# Shaping a minibinder against an Elf-5-like transcription factor

The target is the ETS-related transcription factor Elf-5-like, from Gnathostomata.

Target sequence: TSPTAVTHSIADDDSNCLKTSGVRSQDCPSHSRTSLQSSHLWEFVRDLLLSPEENCGILEWEDREQGIFRVVKSEALAKMWGQRKKNDRMTYEKLSRALRYYYKTGILERVDRRLVYKFGKNAHGWQEDKL

Starting binder sequence: QLLSAEERAAARRLFIKRFSKIENGDADDGDVRAFESLLSSDTARLFLKFLAAELGGSGDDDDDDDDDD

Computed backbone of the complex, before any changes:
Amino acid sequence: TSPTAVTHSIADDDSNCLKTSGVRSQDCPSHSRTSLQSSHLWEFVRDLLLSPEENCGILEWEDREQGIFRVVKSEALAKMWGQRKKNDRMTYEKLSRALRYYYKTGILERVDRRLVYKFGKNAHGWQEDKL
Amino acid sequence: QLLSAEERAAARRLFIKRFSKIENGDADDGDVRAFESLLSSDTARLFLKFLAAELGGSGDDDDDDDDDD
């Protein structure tokens, strides 16, 4: 750990070779999302539900308080997800398979209706964006 | 018989990698079968905890996710 500890030493002599000690970046509009890191499919779905202007009617809340939502344009959802993952052969059949595995993890809970899903106990962030 | 911490970490990474391929539509039938075999056997509880921890971002504590309700 010692090699990295010198990065911000107050002594501020040249042995502190790291130069990124004060990158001021209080830019709050980071939603432009340069950190396009691997968000998982369920997070993508959550974010679409929370961003109506990007959703384009693909997903709809059926009961926001219980976390129940419906896939209205199933192949459009698969296409949008595939574009994000650079896979133009993504289909809703493949996407729905991944969603069904989420039932086993608590990310989603099963709802006995086609194209209807419910966020489960391990899905975070879907309730907080009432803004 | 018991997996070392390194062996568990490697198994977790491989399992999550396969799930990522399933999510992205890149998995072939072999990937799906391998993934499902771990979820359909005595190992399912362990691998489901790995998956839930990685997907939910639940604070990455290894001992908080196996509550026994």
């Amino acid at each position: 750990t010692s090699p990295t500890a010198v990065t911000h030493s107050i002594a501020d002599d040249d042995s502190n070779c790291l130069k990124t000690s004060g990158v001021r970046s209080q830019d709050c509009p980071s939603h432009s999302r340069t950190s396009l890191q691997s968000s998982h499919l369920w997070e993508f779905v959550r974010d679409l539900l929370l961003s109506p202007e990007e959703n384009c009617g693909i997903l709809e809340w059926e009961d926001r308080e219980q976390g129940i939502f419906r896939v209205v344009k199933s192949e459009a959802l698969a296409k949008m997800w595939g574009q994000r993952k650079k896979n133009d052969r993504m289909t809703y059949e493949k996407l729905s398979r991944a969603l069904r595995y989420y039932y086993k993890t608590g990310i989603l809970e099963r709802v006995d209706r086609r194209l209807v899903y419910k966020f489960g106990k391990n899905a975070h962030g879907w309730q907080e964006d009432k803004l | 018989q018991l997996l070392s911490a390194e062996e568990r970490a490697a198994a977790r990474r491989l399992f999550i990698k396969r799930f990522s391929k399933i999510e992205n539509g890149d998995a072939d039938d072999g990937d799906v079968r391998a993934f499902e075999s771990l979820l359909s056997s005595d190992t399912a509880r362990l691998f489901l905890k790995f998956l839930a921890a990685e997907l939910g971002g639940s604070g990455d504590d290894d001992d908080d996710d196996d509550d026994d309700d």

All structures and outcomes here come from computation, and none has been measured in an experiment.

## The surface around target Y101 and Y102

Q: What happens when the starting binder takes F to W at position 19, G to E at 25, F to K at 35 and G to Y at 56?

A: The calculation strongly disfavors this design, so the starting binder remains the incumbent, the best so far. In the incumbent, F19 and F35 rest against target Y101, and the G25 backbone hydrogen-bonds to target N87 and K94. The new design has no reliable placement, and no single change can be blamed.

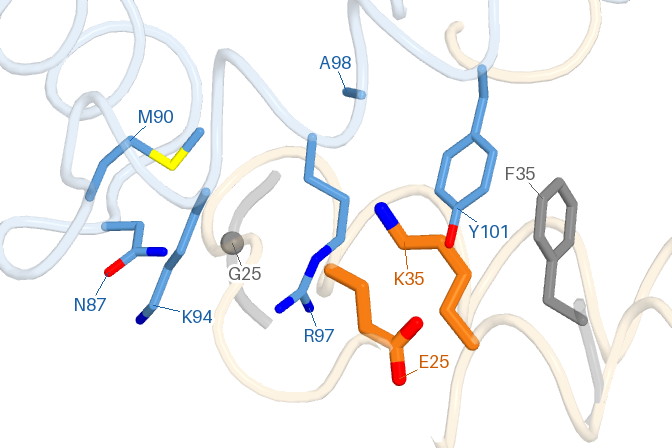
G to E at 25 and F to K at 35, overlaid on the incumbent's pose near target N87, K94 and Y101, with old side chains gray, new ones orange and target residues blue. Only one of the repeated predictions is pictured each time, with dashes for its possible hydrogen bonds; the text goes by what most predictions agree on, which may be fewer bonds.

Q: How does the binder fare with E to L at positions 23, 36 and 54, plus G to I at 56?

A: The set is predicted to be very damaging, and no convincing complex emerges. Binder E23 normally hydrogen-bonds to target H40, Y102 and the L41 backbone, and binder E36 to target Y101. Leucine side chains cannot make these bonds, which may explain part of the loss.

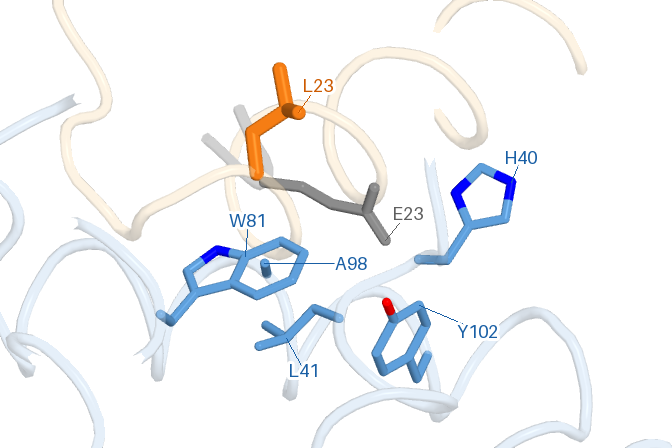
E to L at 23, overlaid on the incumbent's pose near target H40, L41 and Y102.

Q: What does L to G at position 48 do?

A: It is expected to reduce affinity. Binder L48, in the third helix, lies against target K104, whereas glycine only grazes target T105. New contacts from binder L39 and A52 do not compensate, perhaps because glycine both removes packing surface and makes a helix less stable.

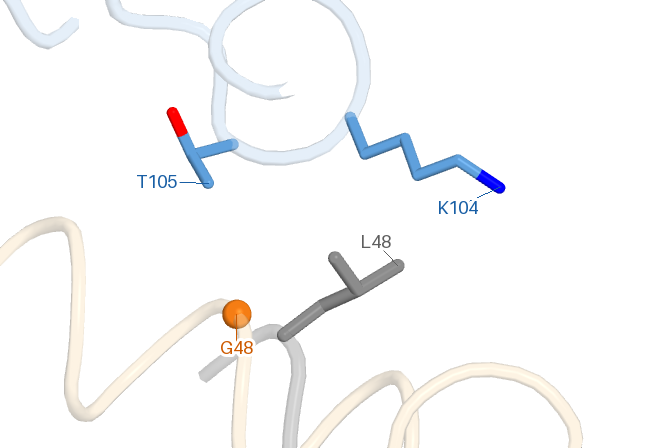
L to G at 48, beside target K104 and T105.

Q: What comes of adding a hydroxyl, through F to Y at position 19?

A: The calculation disfavors it. The tyrosine keeps the contact with target Y101 and gains a hydrogen bond to the target A98 backbone, but stops packing against target Y102. Burying a hydroxyl has a cost, and the new bond may not repay both that and the lost packing.

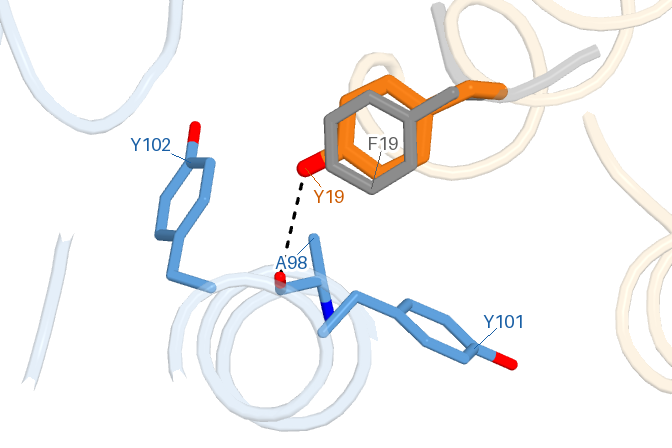
F to Y at 19, with target A98, Y101 and Y102.

Q: How about E to Y at position 23, E to G at 36, L to Y at 51 and G to Q at 56?

A: Affinity is expected to fall sharply. The design gives up the glutamates that bond to target H40, Y101 and Y102, along with the leucine on target T105. Its binding arrangement is uncertain, so these effects cannot be separated.

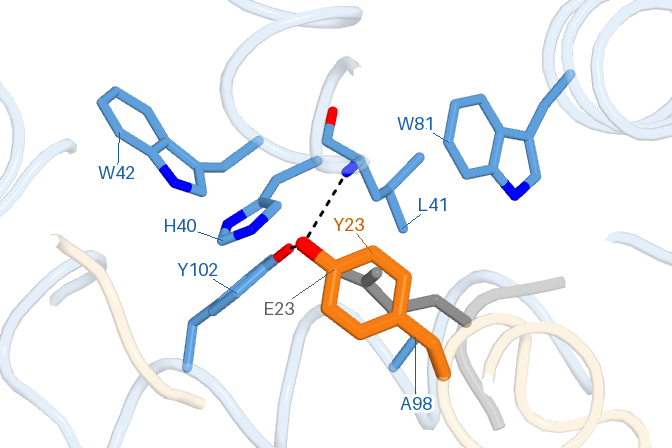
E to Y at 23, near target H40, W81 and Y102.

## The binder's third helix and first loop

Q: What follows from L to V at position 51?

A: This change is predicted to be damaging. Binder L51 reaches target T105, but the shorter valine holds no lasting contact, and binder L55 also loses target Y102. Binder L39 and G56 gain contacts, yet leucine's fit seems to matter more.

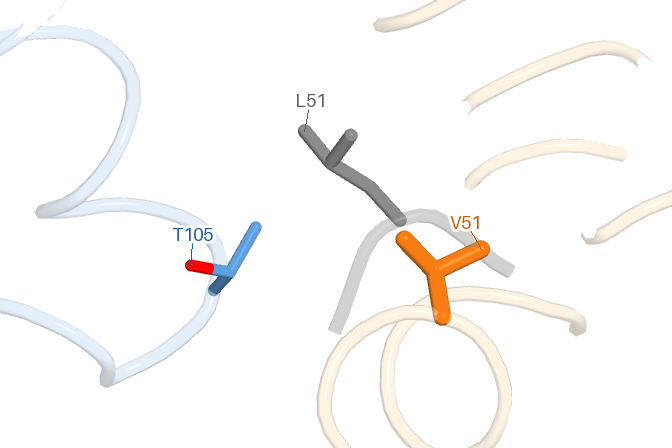
L to V at 51, beside target T105.

Q: What is the effect of E to W at position 23, G to D at 25, L to Y at 48 and G to D at 56?

A: The design is heavily disfavored by the calculation, with no trustworthy pose. Tryptophan may crowd binder E23's polar site by target H40 and Y102, and aspartate may disturb the binder loop by target N87, but neither is tested alone.

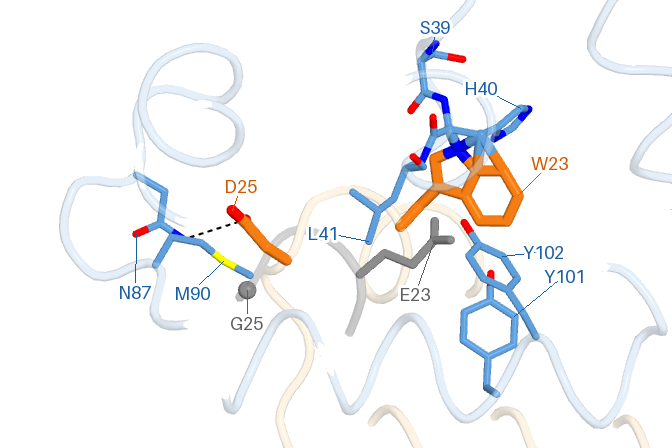
E to W at 23 and G to D at 25, near target H40, N87 and Y102.

Q: Where do A to P at position 5, F to L at 15, L to T at 55 and S to G at 58 lead?

A: Together they are expected to reduce affinity, and the binder shifts. Binder L55 nestles among target H40, W42, Y102 and I107, while the smaller, polar threonine keeps none of these contacts. It is the likeliest cause, though not isolated, since the other positions have little or no contact with the target.

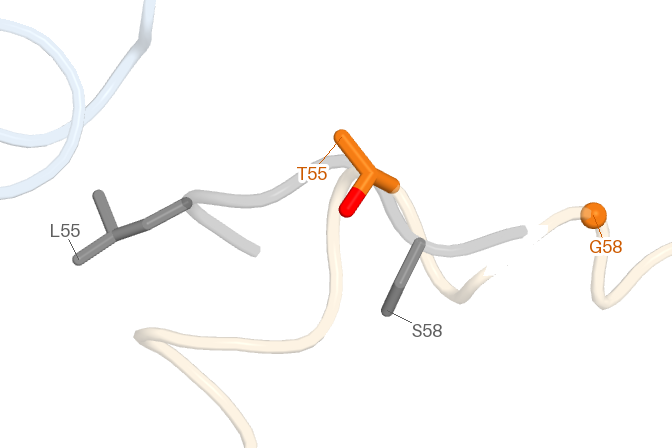
L to T at 55 and S to G at 58, with the old binder overlaid on the new pose.

Q: What if the only change is F to L at position 19, back in the first helix?

A: It is predicted to be severely damaging. Where phenylalanine presses on target Y101 and Y102, leucine merely brushes Y102. Binder E23, L48 and L55 lose contacts too, suggesting that the flat ring helps seat the wider interface and that hydrophobicity alone is not enough.

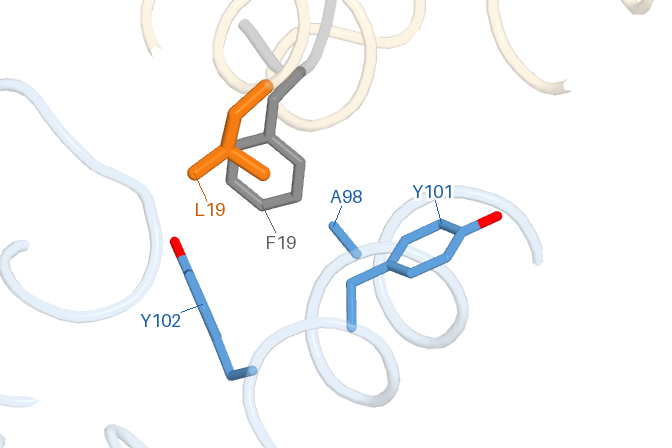
F to L at 19, with target A98, Y101 and Y102.

Q: What results from F to M at position 19, I to L at 22, E to K at 23 and V to L at 32?

A: The calculation strongly disfavors the combination and finds no dependable pose. Plausible causes include losing the ring against target Y101 and Y102, and replacing binder E23, a hydrogen-bond acceptor, with a positively charged donor.

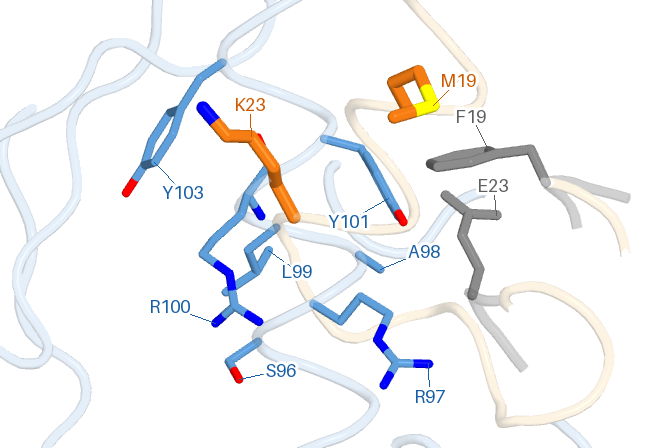
E to K at 23 and F to M at 19, overlaid on the incumbent's pose near target R97, A98 and Y101.

Q: How do I to L at position 16, K to Q at 49, L to F at 51 and G to A at 56 play out?

A: The design is expected to reduce affinity. Binder positions 16 and 49 stay clear of the target, and A56 only skims it. Binder F51 loses target T105 just as valine did, hinting that this site depends on leucine's shape, although the other changes may contribute.

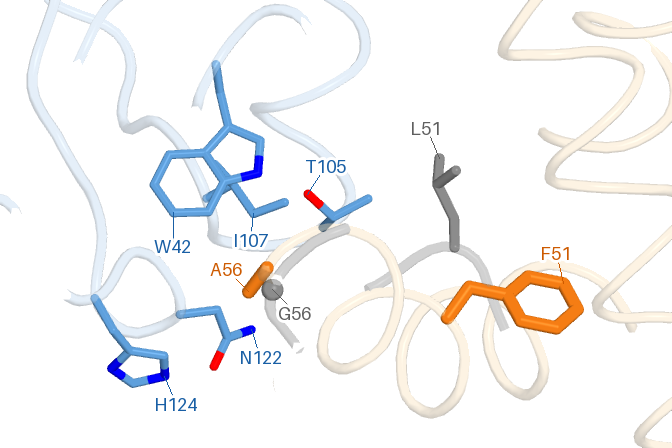
G to A at 56 and L to F at 51, near target W42, T105 and H124.

Q: What does G to P at position 25 do to the first loop?

A: It is predicted to be highly damaging, leaving the binder without a credible placement. The backbone of binder G25 hydrogen-bonds to target N87 and K94. Proline lacks an amide hydrogen and restricts backbone angles, so it probably cannot reproduce that turn.

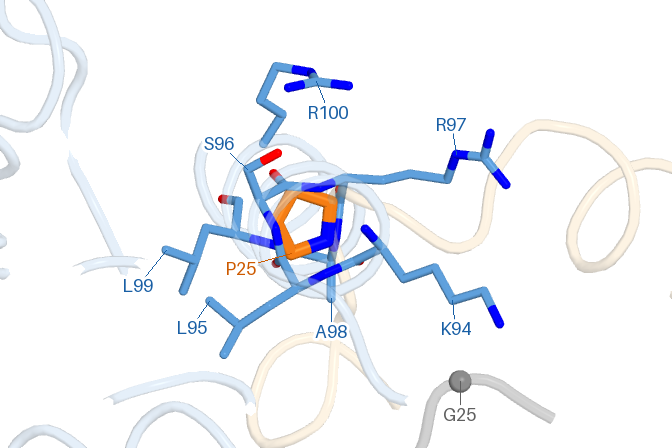
G to P at 25, overlaid on the incumbent's pose near target K94, R97 and A98.

## Around target K85 and R97

Q: What happens with N to D at position 24, V to E at 32, F to I at 35 and A to N at 52?

A: The calculation disfavors this design, even though binder D24 and E32 form salt bridges with target K85 and R97, respectively. The binder shifts, losing the backbone bonds from its G25 to target N87 and its L55 to target W42, as well as L48's contact with target K104. Salt bridges compete with water and may offer too little to offset this.

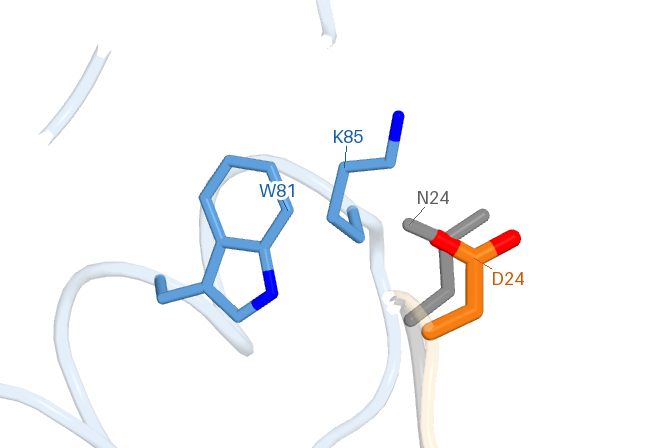
N to D at 24, beside target W81 and K85.

Q: And V to Y at position 32, on its own?

A: This change is expected to enhance affinity, and the design becomes the incumbent. Like valine, the tyrosine lies against target R97, and binder E36 now forms a salt bridge with that arginine. A broad ring suits arginine's flat charged group and may hold it within reach of the glutamate.

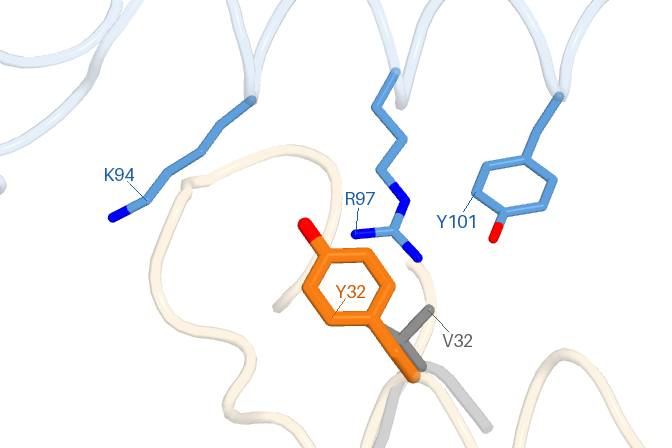
V to Y at 32, with target K94, R97 and Y101.

Q: With binder Y32 carried forward, what comes of N to S at position 24, E to P at 36, L to F at 48 and L to A at 55?

A: The set is predicted to be very damaging, and its pose is unresolved. Proline removes the glutamate that engages target R97 and Y101 and may distort the second helix. Alanine is probably too small to fill binder L55's place by target W42.

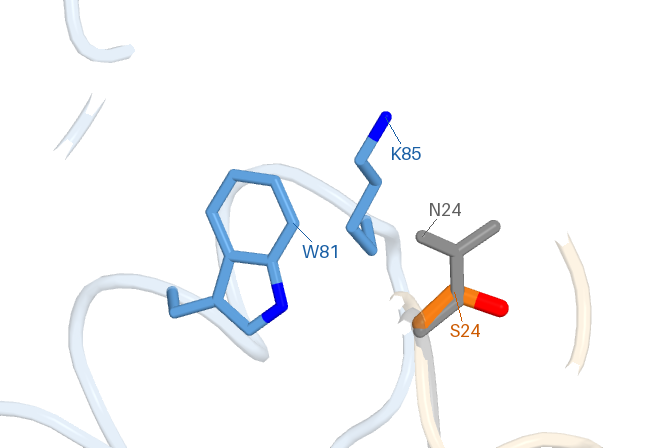
N to S at 24, beside target W81 and K85.

## The edges of the interface

Q: What about I to L at position 16, N to A at 24, A to L at 52 and E to Y at 54?

A: The combination is predicted to be advantageous, and all four changes join Y32 in the new incumbent. Binder A52 hardly reaches target T105, but L52 settles against target I107 and N122, and the binder's G56 backbone gains a hydrogen bond to target H124. Binder Y54 still touches target H40, now bonding through its backbone instead of its side chain. Binder A24 preserves the contacts with target K85 and N87, while L16 makes none. The added packing at 52 is an appealing explanation, but no design isolates it.

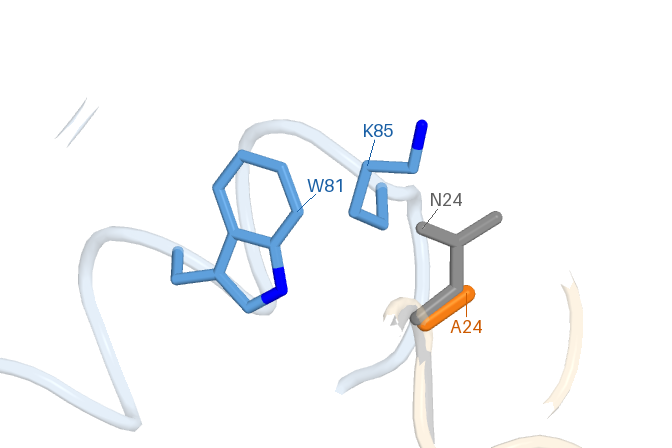
N to A at 24, beside target W81 and K85.

Q: What does A to P at position 5 do alone?

A: It is predicted to be tolerated, with no clear gain, so the incumbent stays. Neither residue holds a contact with the target, and proline is often accommodated near the start of a helix.

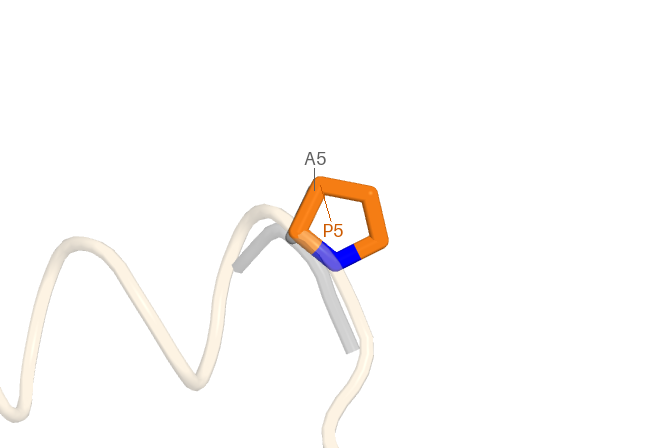
A to P at 5, with the old binder overlaid on the new pose.

Q: How does L to I at position 48 compare?

A: The calculation is essentially indifferent, and leucine is kept. Both side chains lean on target K104. Set beside the glycine result, this suggests that the position needs some nonpolar bulk but can accept different branching.

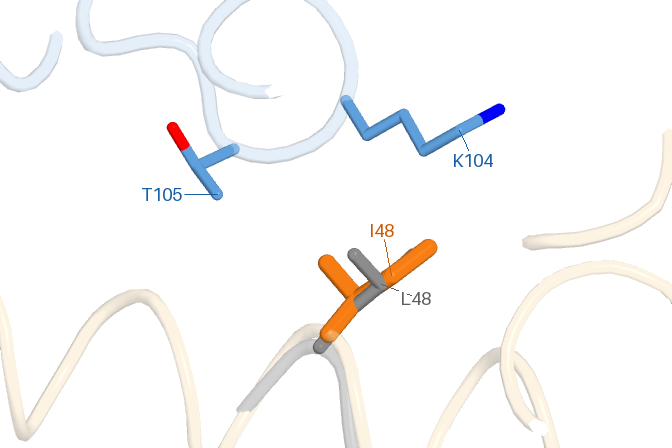
L to I at 48, beside target K104 and T105.

Q: What follows from L to R at position 14, A to S at 24, G to R at 30 and S to G at 58?

A: Expected affinity is about the same, and these changes are not adopted. Neither arginine engages the target, and binder S24 keeps the contacts with target K85 and N87. Binder position 58 switches its backbone bond from target N122 to H124, while binder G56 loses its own bond to H124.

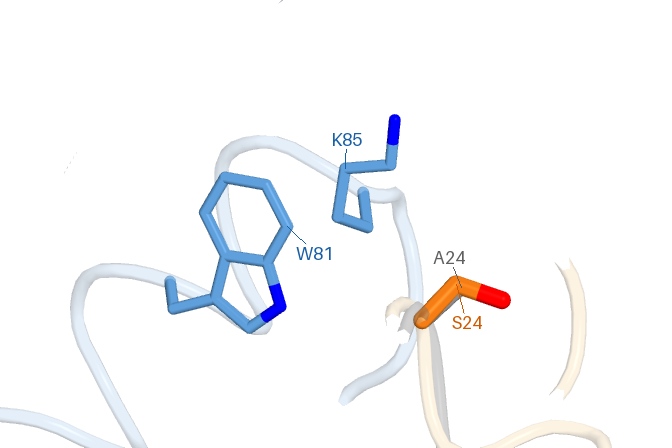
A to S at 24, beside target W81 and K85.

## The whole interface

The best design carries I to L at position 16, N to A at 24, V to Y at 32, A to L at 52 and E to Y at 54. The calculation strongly favors it over the start and models its interface with confidence.

Final binder sequence: QLLSAEERAAARRLFLKRFSKIEAGDADDGDYRAFESLLSSDTARLFLKFLLAYLGGSGDDDDDDDDDD

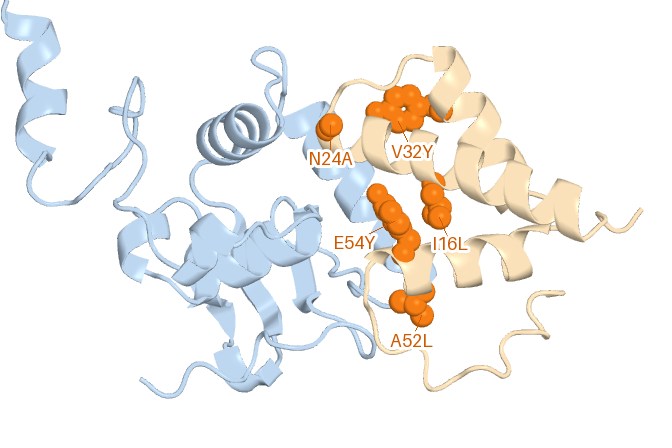
The final complex, with the target pale blue, the binder pale orange and side chains that differ from the start as orange spheres.

The predictions favor a binder that covers target Y101 and Y102 with a plain phenylalanine ring at position 19, supported by binder I22 and F35. They favor keeping binder E23 and E36 as hydrogen-bond partners, though these are replaced only alongside other changes, and glycine at 25 for the turn by target N87 and K94. Tyrosine at 32 suits target R97.

Along the binder's third helix, the preference is for aliphatic side chains: leucine or isoleucine at 48, leucine at 51 and, judging from combined changes, leucine at 52 and 55. Position 24 accepts small residues such as alanine or serine. The predictions argue against tyrosine or leucine at 19, proline at 25, shrinking the contacting leucines, and gaining salt bridges at the expense of existing packing and backbone bonds.